User: The target is a bacterial serine acetyltransferase: MKRDFYTALVYARSWPIAGRLAYYLLKLMGVELPRSVKVGKDFLLQHGGFGVVIHSRTTIGNGVRIYPGVTLGRADIHRPIEQSSFEGIVVEDDVILSPGAKVLCKTGVLRLGRGSVVGANAVLLQSTGEGEIWAGVPARRVGFRDGERVGELHEADKNGRWPGDGPSQANHL

The starting design is a 74-residue minibinder: MSIDEFAEFLAEEFLKDPDAFNILQQFFLYLYDNRDEDELFDDGSSSDDENIEQFLEAFRRFLREYEEEEEEED

In silico complex, binder last:
């Protein structure tokens, strides 16, 4: 577990006084993380989570990583909440939300499957399956997260290989 | 004073002074380091006054340890 001020603020949220103080401090630092949001173990606000906005009807699993600028919210913000069929967002274990990703749910529950990745600045409008990688605006499934640690841009998915997996596609994400 | 009002007051006071804010940062790190001592913090059954008192006890304990560490510097 990384020991830093932002991690300490996230875990203090369950306490009466310290949790309210942590909420205000996070909000002043540009992070909207309502105290009602349940957060699993080993959750990381990468780089302090600057600009992260998380809807109160969100559940966050274990090992989730959220980068700056991520939004988890309603797709139908132009409607009053009482006219919305939005029910919530569930972020399952080991999901990675890359910088600037927008996860927007219009109806029911949007579920990010275990280990899935939402690419930088992607706009995701539907649930993901386990281990899926989604990118673009609107986001499309572009691959699967492999089980090995690969330090390069050329990751391959056994079940869904990308057209043009060569170097010319290295900056696709 | 409600818990919400107390927390807002603390946030405003600690943000006025960089030295006070640094102490606040160290306090949250202290709380994280001692997070397994759940008996010092409310499990949902305490009144607002009890919660404020428990917070102040934790903060005073932190300050004693913080001052001891400061005195041990060159």

How does it sit on the target?

Advisor: The binder has three helices, but no reliable placement on the target emerges. All structures and binding changes here are computational predictions, not observations.

User: Each trial alters the best design so far, the parent sequence. What do the binder substitutions Ala7Lys, Phe28Arg and Phe41Met do?

Advisor: The variant ranks lower. It adds positive charges to helices 1 and 2 and removes rings from helix 2 and a loop. With neither design docking convincingly, contacts cannot explain the drop.

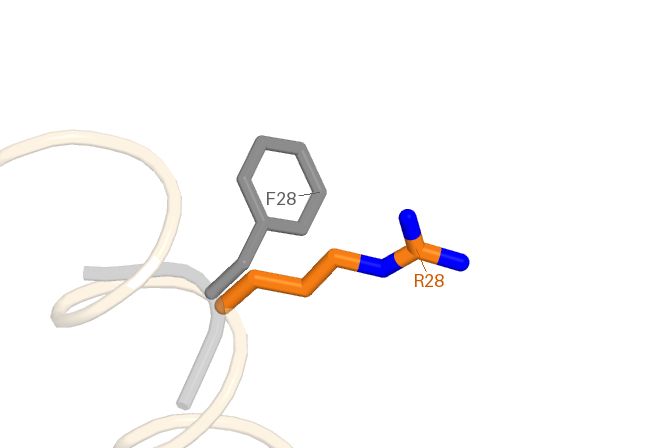
Phe28Arg, with the old binder overlaid on the new pose and no target residue near enough to draw (in close-ups, old side chains are gray, new ones orange and target residues blue). Dashes in these pictures mark polar contacts in a single prediction; a bond that most other predictions lack is treated as absent in the text.

User: What about Glu8Lys, Gln25Phe and Leu31Tyr?

Advisor: These also rank lower. A charge reverses in helix 1 and helix 2 gains two aromatic rings, but the placement stays uncertain.

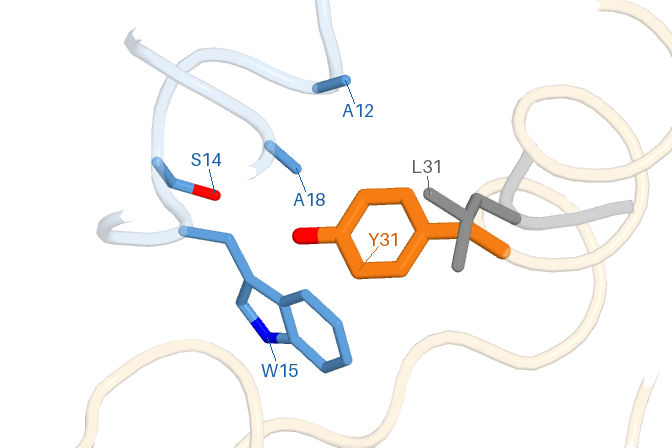
Leu31Tyr beside target Ala12, Ser14, Trp15 and Ala18.

User: And Glu8Lys alone?

Advisor: It ranks about level, still without a dependable pose. That suggests the previous drop involves the helix 2 substitutions.

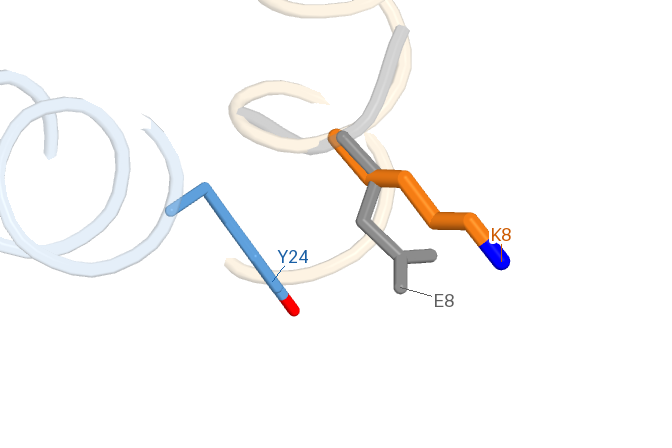
Glu8Lys beside target Tyr24.

User: How do Asp4Tyr, Asp33Thr and Phe41Tyr fare?

Advisor: They rank lower. Helices 1 and 2 each lose an acid and the loop ring gains a hydroxyl, with no settled interface to show why that hurts.

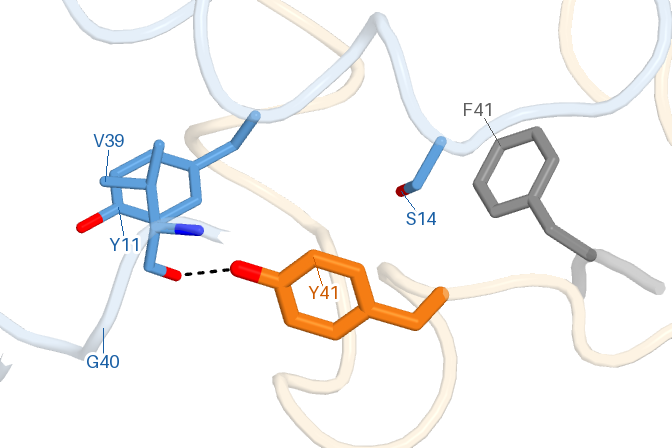
Phe41Tyr with target Tyr11, Ser14, Val39 and Gly40, the old binder overlaid on the new pose.

User: And Leu10Glu with Asn51Leu?

Advisor: The pair ranks lower. Helix 1 trades a hydrophobic side chain for a charge, and helix 3 a polar one for a hydrocarbon. Docking remains unresolved, so the starting design is still the parent sequence.

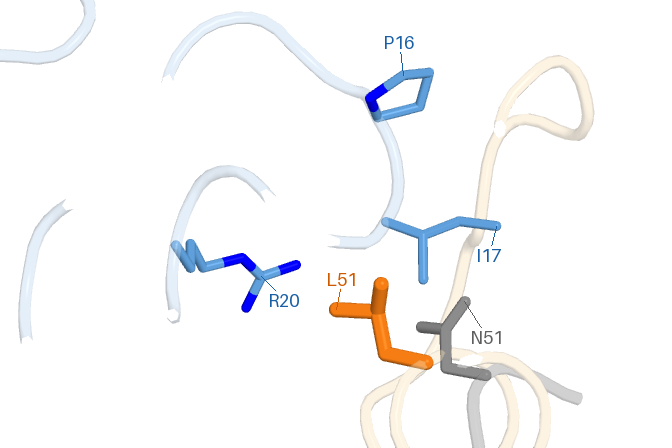
Asn51Leu with target Pro16, Ile17 and Arg20, the old binder overlaid on the new pose.

User: What does Leu24Ala do?

Advisor: It ranks far higher and becomes the parent sequence. The binder now takes a defined position, with Ala24 in helix 2 just grazing target Phe5. So light a touch is unlikely to explain the gain. More plausibly, leucine's bulk obstructs the fit, while alanine makes room and still favors a helix.

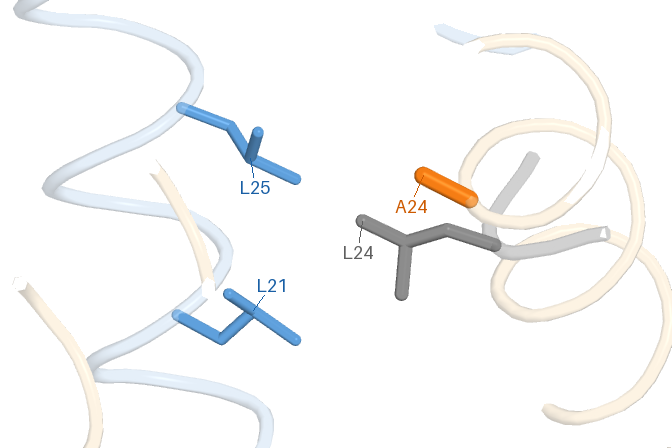
Leu24Ala with target Leu21 and Leu25.

User: On that parent sequence, what about Leu10Glu alone?

Advisor: It ranks far lower. Binder Leu10 in helix 1 lightly touches target Leu21, and with glutamate the defined pose disappears. Burying a charge among nonpolar side chains is probably too costly, whether against the target or within the binder.

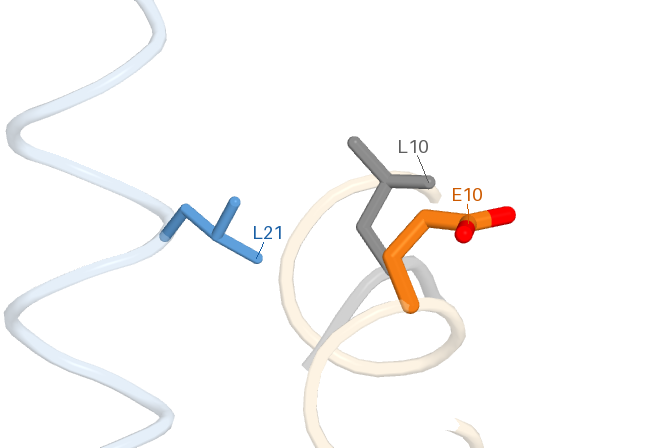
Leu10Glu beside target Leu21.

User: How about Asp42Lys and Asp48Glu?

Advisor: Together they rank higher, and both carry forward. Binder loop position 42 goes from no lasting contact to brushing target Pro16, while position 48 in helix 3 has no persistent partner before or after. Elsewhere, binder Ile52 comes against target Ile17, binder Phe6 leaves it, and binder Phe55 leaves target Leu21. The gain may reflect this repacking, but neither substitution can be credited alone.

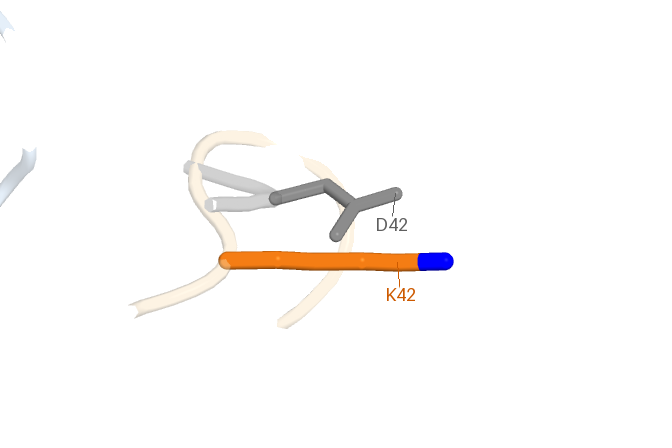
Asp42Lys, with no target residue near enough to draw.

User: What does Glu8Lys do in this setting?

Advisor: The ranking is essentially unchanged, so it is not kept. Both side chains lie against target Tyr24, suggesting that the ring uses their carbon stems and cares little about the charge at the tip.

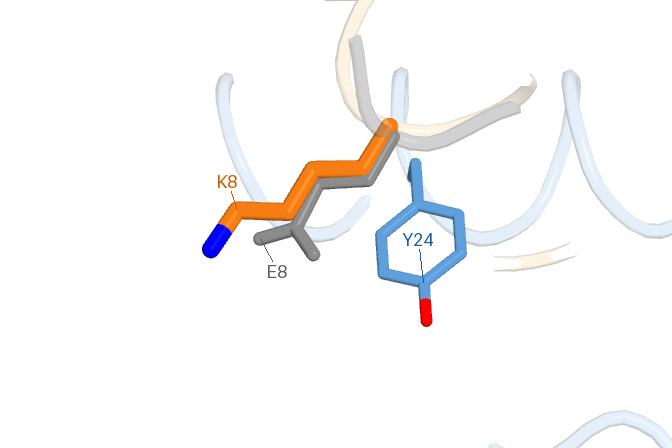
Glu8Lys next to target Tyr24.

User: And Leu10Phe?

Advisor: That ranks far lower. Binder Leu10 now rests against target Leu21, and phenylalanine leaves no reliable pose. Since both a charge and a larger ring fare badly, the site seems to demand the right shape as well as hydrophobicity.

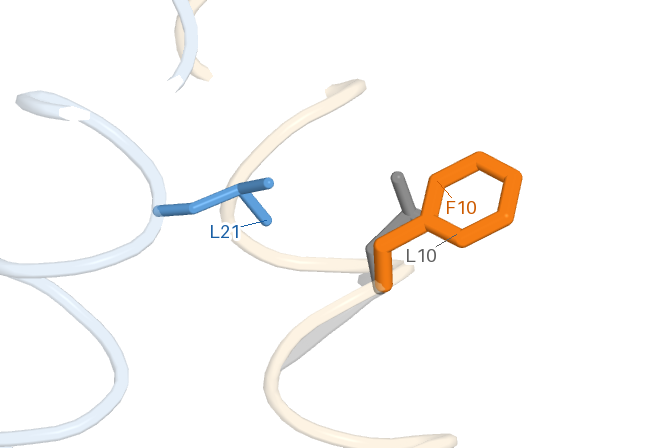
Leu10Phe beside target Leu21.

User: What happens with Glu8Arg and Leu29Met?

Advisor: They rank about even, and the parent sequence stays. Binder Arg8 keeps the contact with target Tyr24, consistent with a position that accepts various long side chains. In helix 2, Met29 retains leucine's contact with target Arg3 and also reaches target Asp4, without any net predicted benefit.

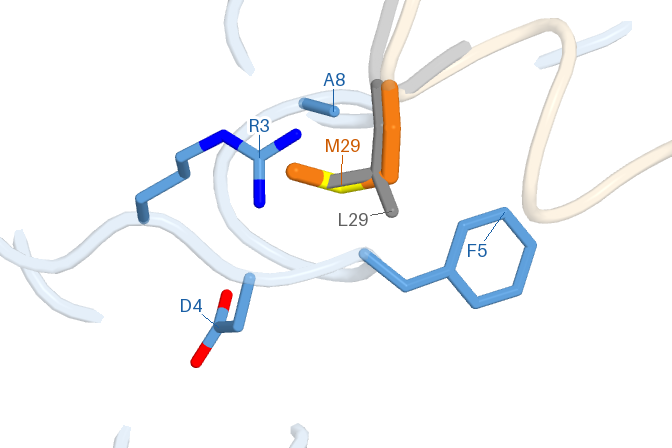
Leu29Met with target Arg3, Asp4, Phe5 and Ala8.

User: And Leu29Trp, Asn51Arg and Phe55Tyr?

Advisor: This combination ranks far lower. In the parent sequence, Leu29 meets target Arg3, while in helix 3 Asn51 meets target Pro16 and Ile17, and Phe55 meets target Ile17 and Ala18. The variant has no dependable placement. All three side chains grow, so crowding is plausible, but this trial cannot say where.

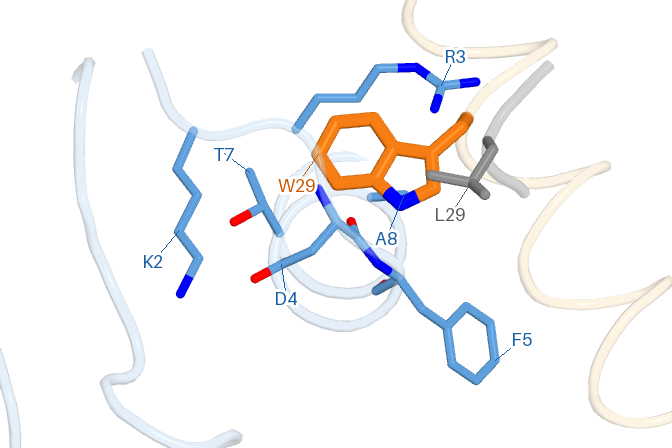
Leu29Trp with target Arg3, Asp4, Phe5 and nearby residues, the variant overlaid on the earlier pose.

User: What about Gln25Asn, Leu31Asn and Arg35Ala?

Advisor: They rank far lower. Beforehand, binder Gln25 lies against target Phe5, binder Leu31 against target Trp15, and Arg35 in the binder's loop skims that same tryptophan. Afterwards the pose is lost. Smaller side chains may leave those rings uncovered, and two asparagines may weaken helix 2, though the effects cannot be separated.

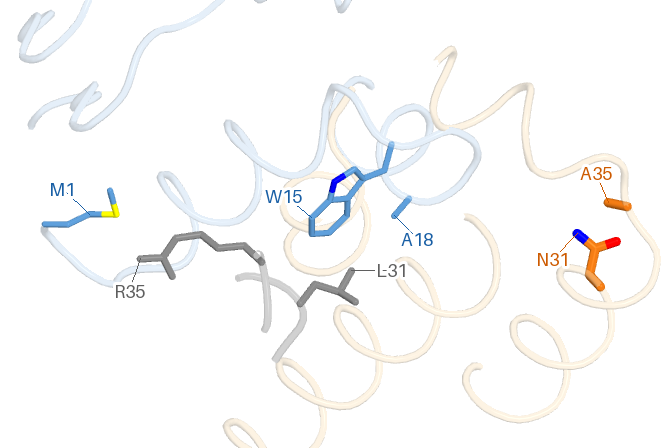
Leu31Asn and Arg35Ala with target Met1, Trp15 and Ala18, the variant overlaid on the earlier pose.

User: How do Ile3Arg and Leu10Ile fare?

Advisor: The pair ranks far lower. Binder Ile3 in helix 1 contacts target Ile17 and Arg20, and binder Leu10 contacts target Leu21, but the variant no longer docks convincingly. Arginine could repel target Arg20, and isoleucine, branching nearer the backbone, could misfit leucine's space. Either or both may be responsible.

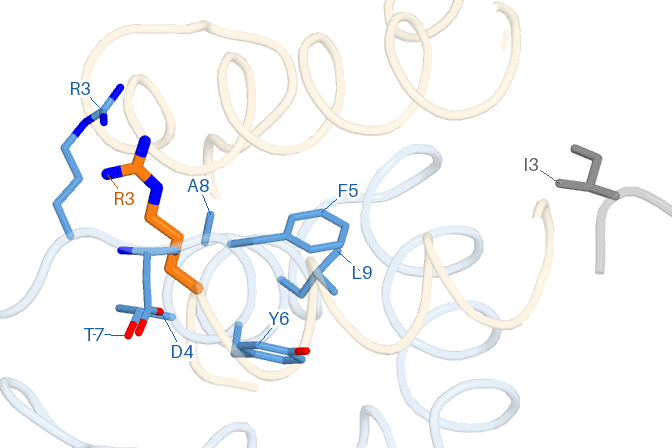
Ile3Arg with target residues Arg3 through Leu9, the variant overlaid on the earlier pose.

User: And Ala7Leu, Glu8Lys and Leu15Val?

Advisor: The variant ranks higher, so all three helix 1 substitutions enter the parent sequence. Binder Leu7 keeps alanine's contacts with target Arg20 and Tyr24 and adds target Ile17, while binder Lys8 stays on target Tyr24. Binder Val15 retains target Leu28 but gives up target Leu25 and Met29. Binder Ile3 also leaves target Arg20, and binder Phe14 leaves target Leu21.

Better hydrophobic filling by Leu7 is a plausible explanation, since Glu8Lys alone makes little difference in earlier trials. Its share cannot be separated from that of Val15, however.

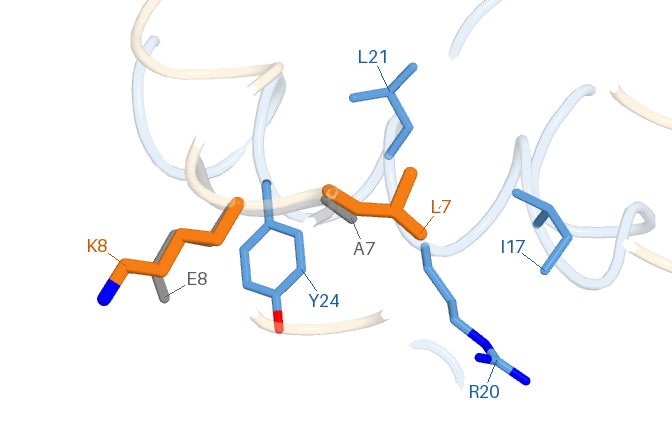
Ala7Leu and Glu8Lys with target Ile17, Arg20, Leu21 and Tyr24.

User: What does Phe55Tyr do alone?

Advisor: It ranks far lower. Binder Phe55 sits against target Ile17 and Ala18, and one added hydroxyl is enough to lose the defined pose. That nonpolar spot probably offers it neither room nor a hydrogen bond partner. This substitution may also account for the earlier drop alongside Leu29Trp and Asn51Arg.

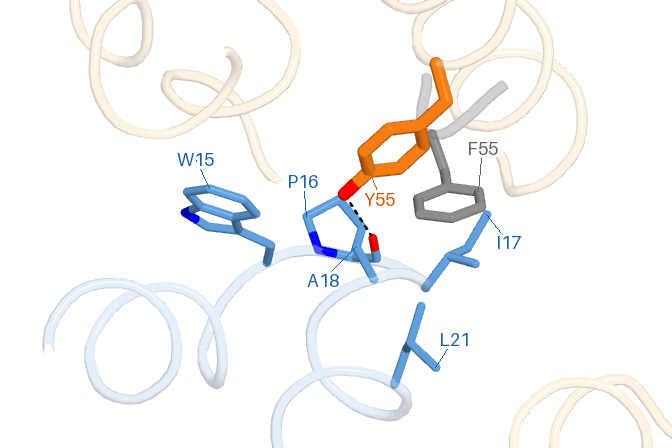
Phe55Tyr with target Trp15, Pro16, Ile17, Ala18 and Leu21.

User: And Ala11Val?

Advisor: Valine ranks lower. In helix 1, it keeps alanine's contacts with target Tyr24 and Leu25 and adds target Leu21. Binder Leu7 also gains target Leu21, and binder Asp33 meets target Arg3. However, binder Leu10, Glu12 and Phe21 lose target Leu21, Leu28 and Met29, respectively. The branched side chain seems to act as a wedge, disturbing the packing around it.

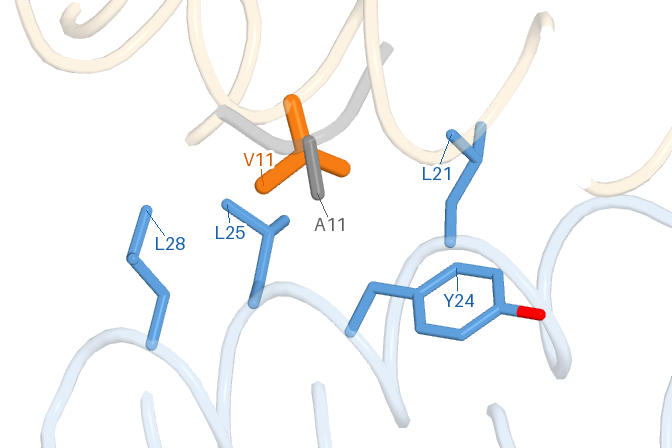
Ala11Val with target Leu21, Tyr24, Leu25 and Leu28.

User: What about Phe55Met?

Advisor: It ranks lower, though by less than tyrosine. Binder Met55 still touches target Ile17 and Ala18, so the contacts alone do not explain the loss. A flexible nonpolar chain probably suits the site chemically but fills it less well than a flat, rigid ring.

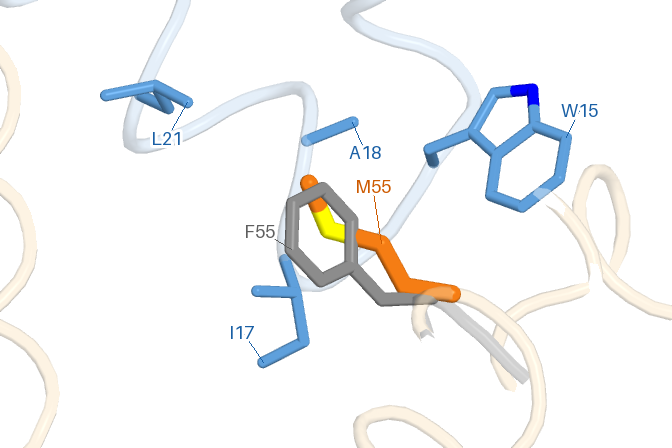
Phe55Met with target Trp15, Ile17, Ala18 and Leu21.

User: Which design is best overall?

Advisor: The one carrying Ala7Leu, Glu8Lys, Leu15Val, Leu24Ala, Asp42Lys and Asp48Glu: MSIDEFLKFLAEEFVKDPDAFNIAQQFFLYLYDNRDEDELFKDGSSSEDENIEQFLEAFRRFLREYEEEEEEED

It ranks far higher than the start, with a confidently predicted interface on the helices and loops at the target's N-terminal end.

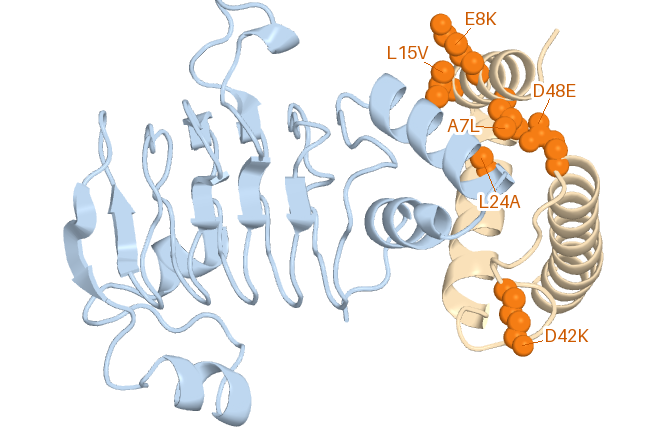
The final complex, with the target pale blue, the binder pale orange and side chains that differ from the start as orange spheres.

User: What does this target want from a binder?

Advisor: The predictions favor a closely fitted hydrophobic surface. From helix 1, binder Leu7, Leu10, Ala11, Phe14 and Val15 cover target Ile17, Leu21, Tyr24, Leu25 and Leu28. From helix 2, binder Phe28 nestles among target Phe5, Leu9, Ala12, Ala18, Leu21, Ala22 and Leu25, while binder Tyr32 lies along the target's N-terminal stretch. Binder Leu31 and Phe41 flank target Trp15, and binder Ile52 and Phe55 meet target Ile17. Binder Asp4 and Glu48 form salt bridges with target Arg20, as binder Asp33 does with target Arg3. Many of these roles rest on the modelled structure without an isolated test.

Single substitutions give the firmest guidance. The predictions favor small alanines at binder positions 24 and 11, leucine at 10 and phenylalanine at 55, while position 8 accepts a long side chain of either charge. They argue against extra bulk at 11 or 24, a charge or ring at 10, and a hydroxyl or flexible chain at 55.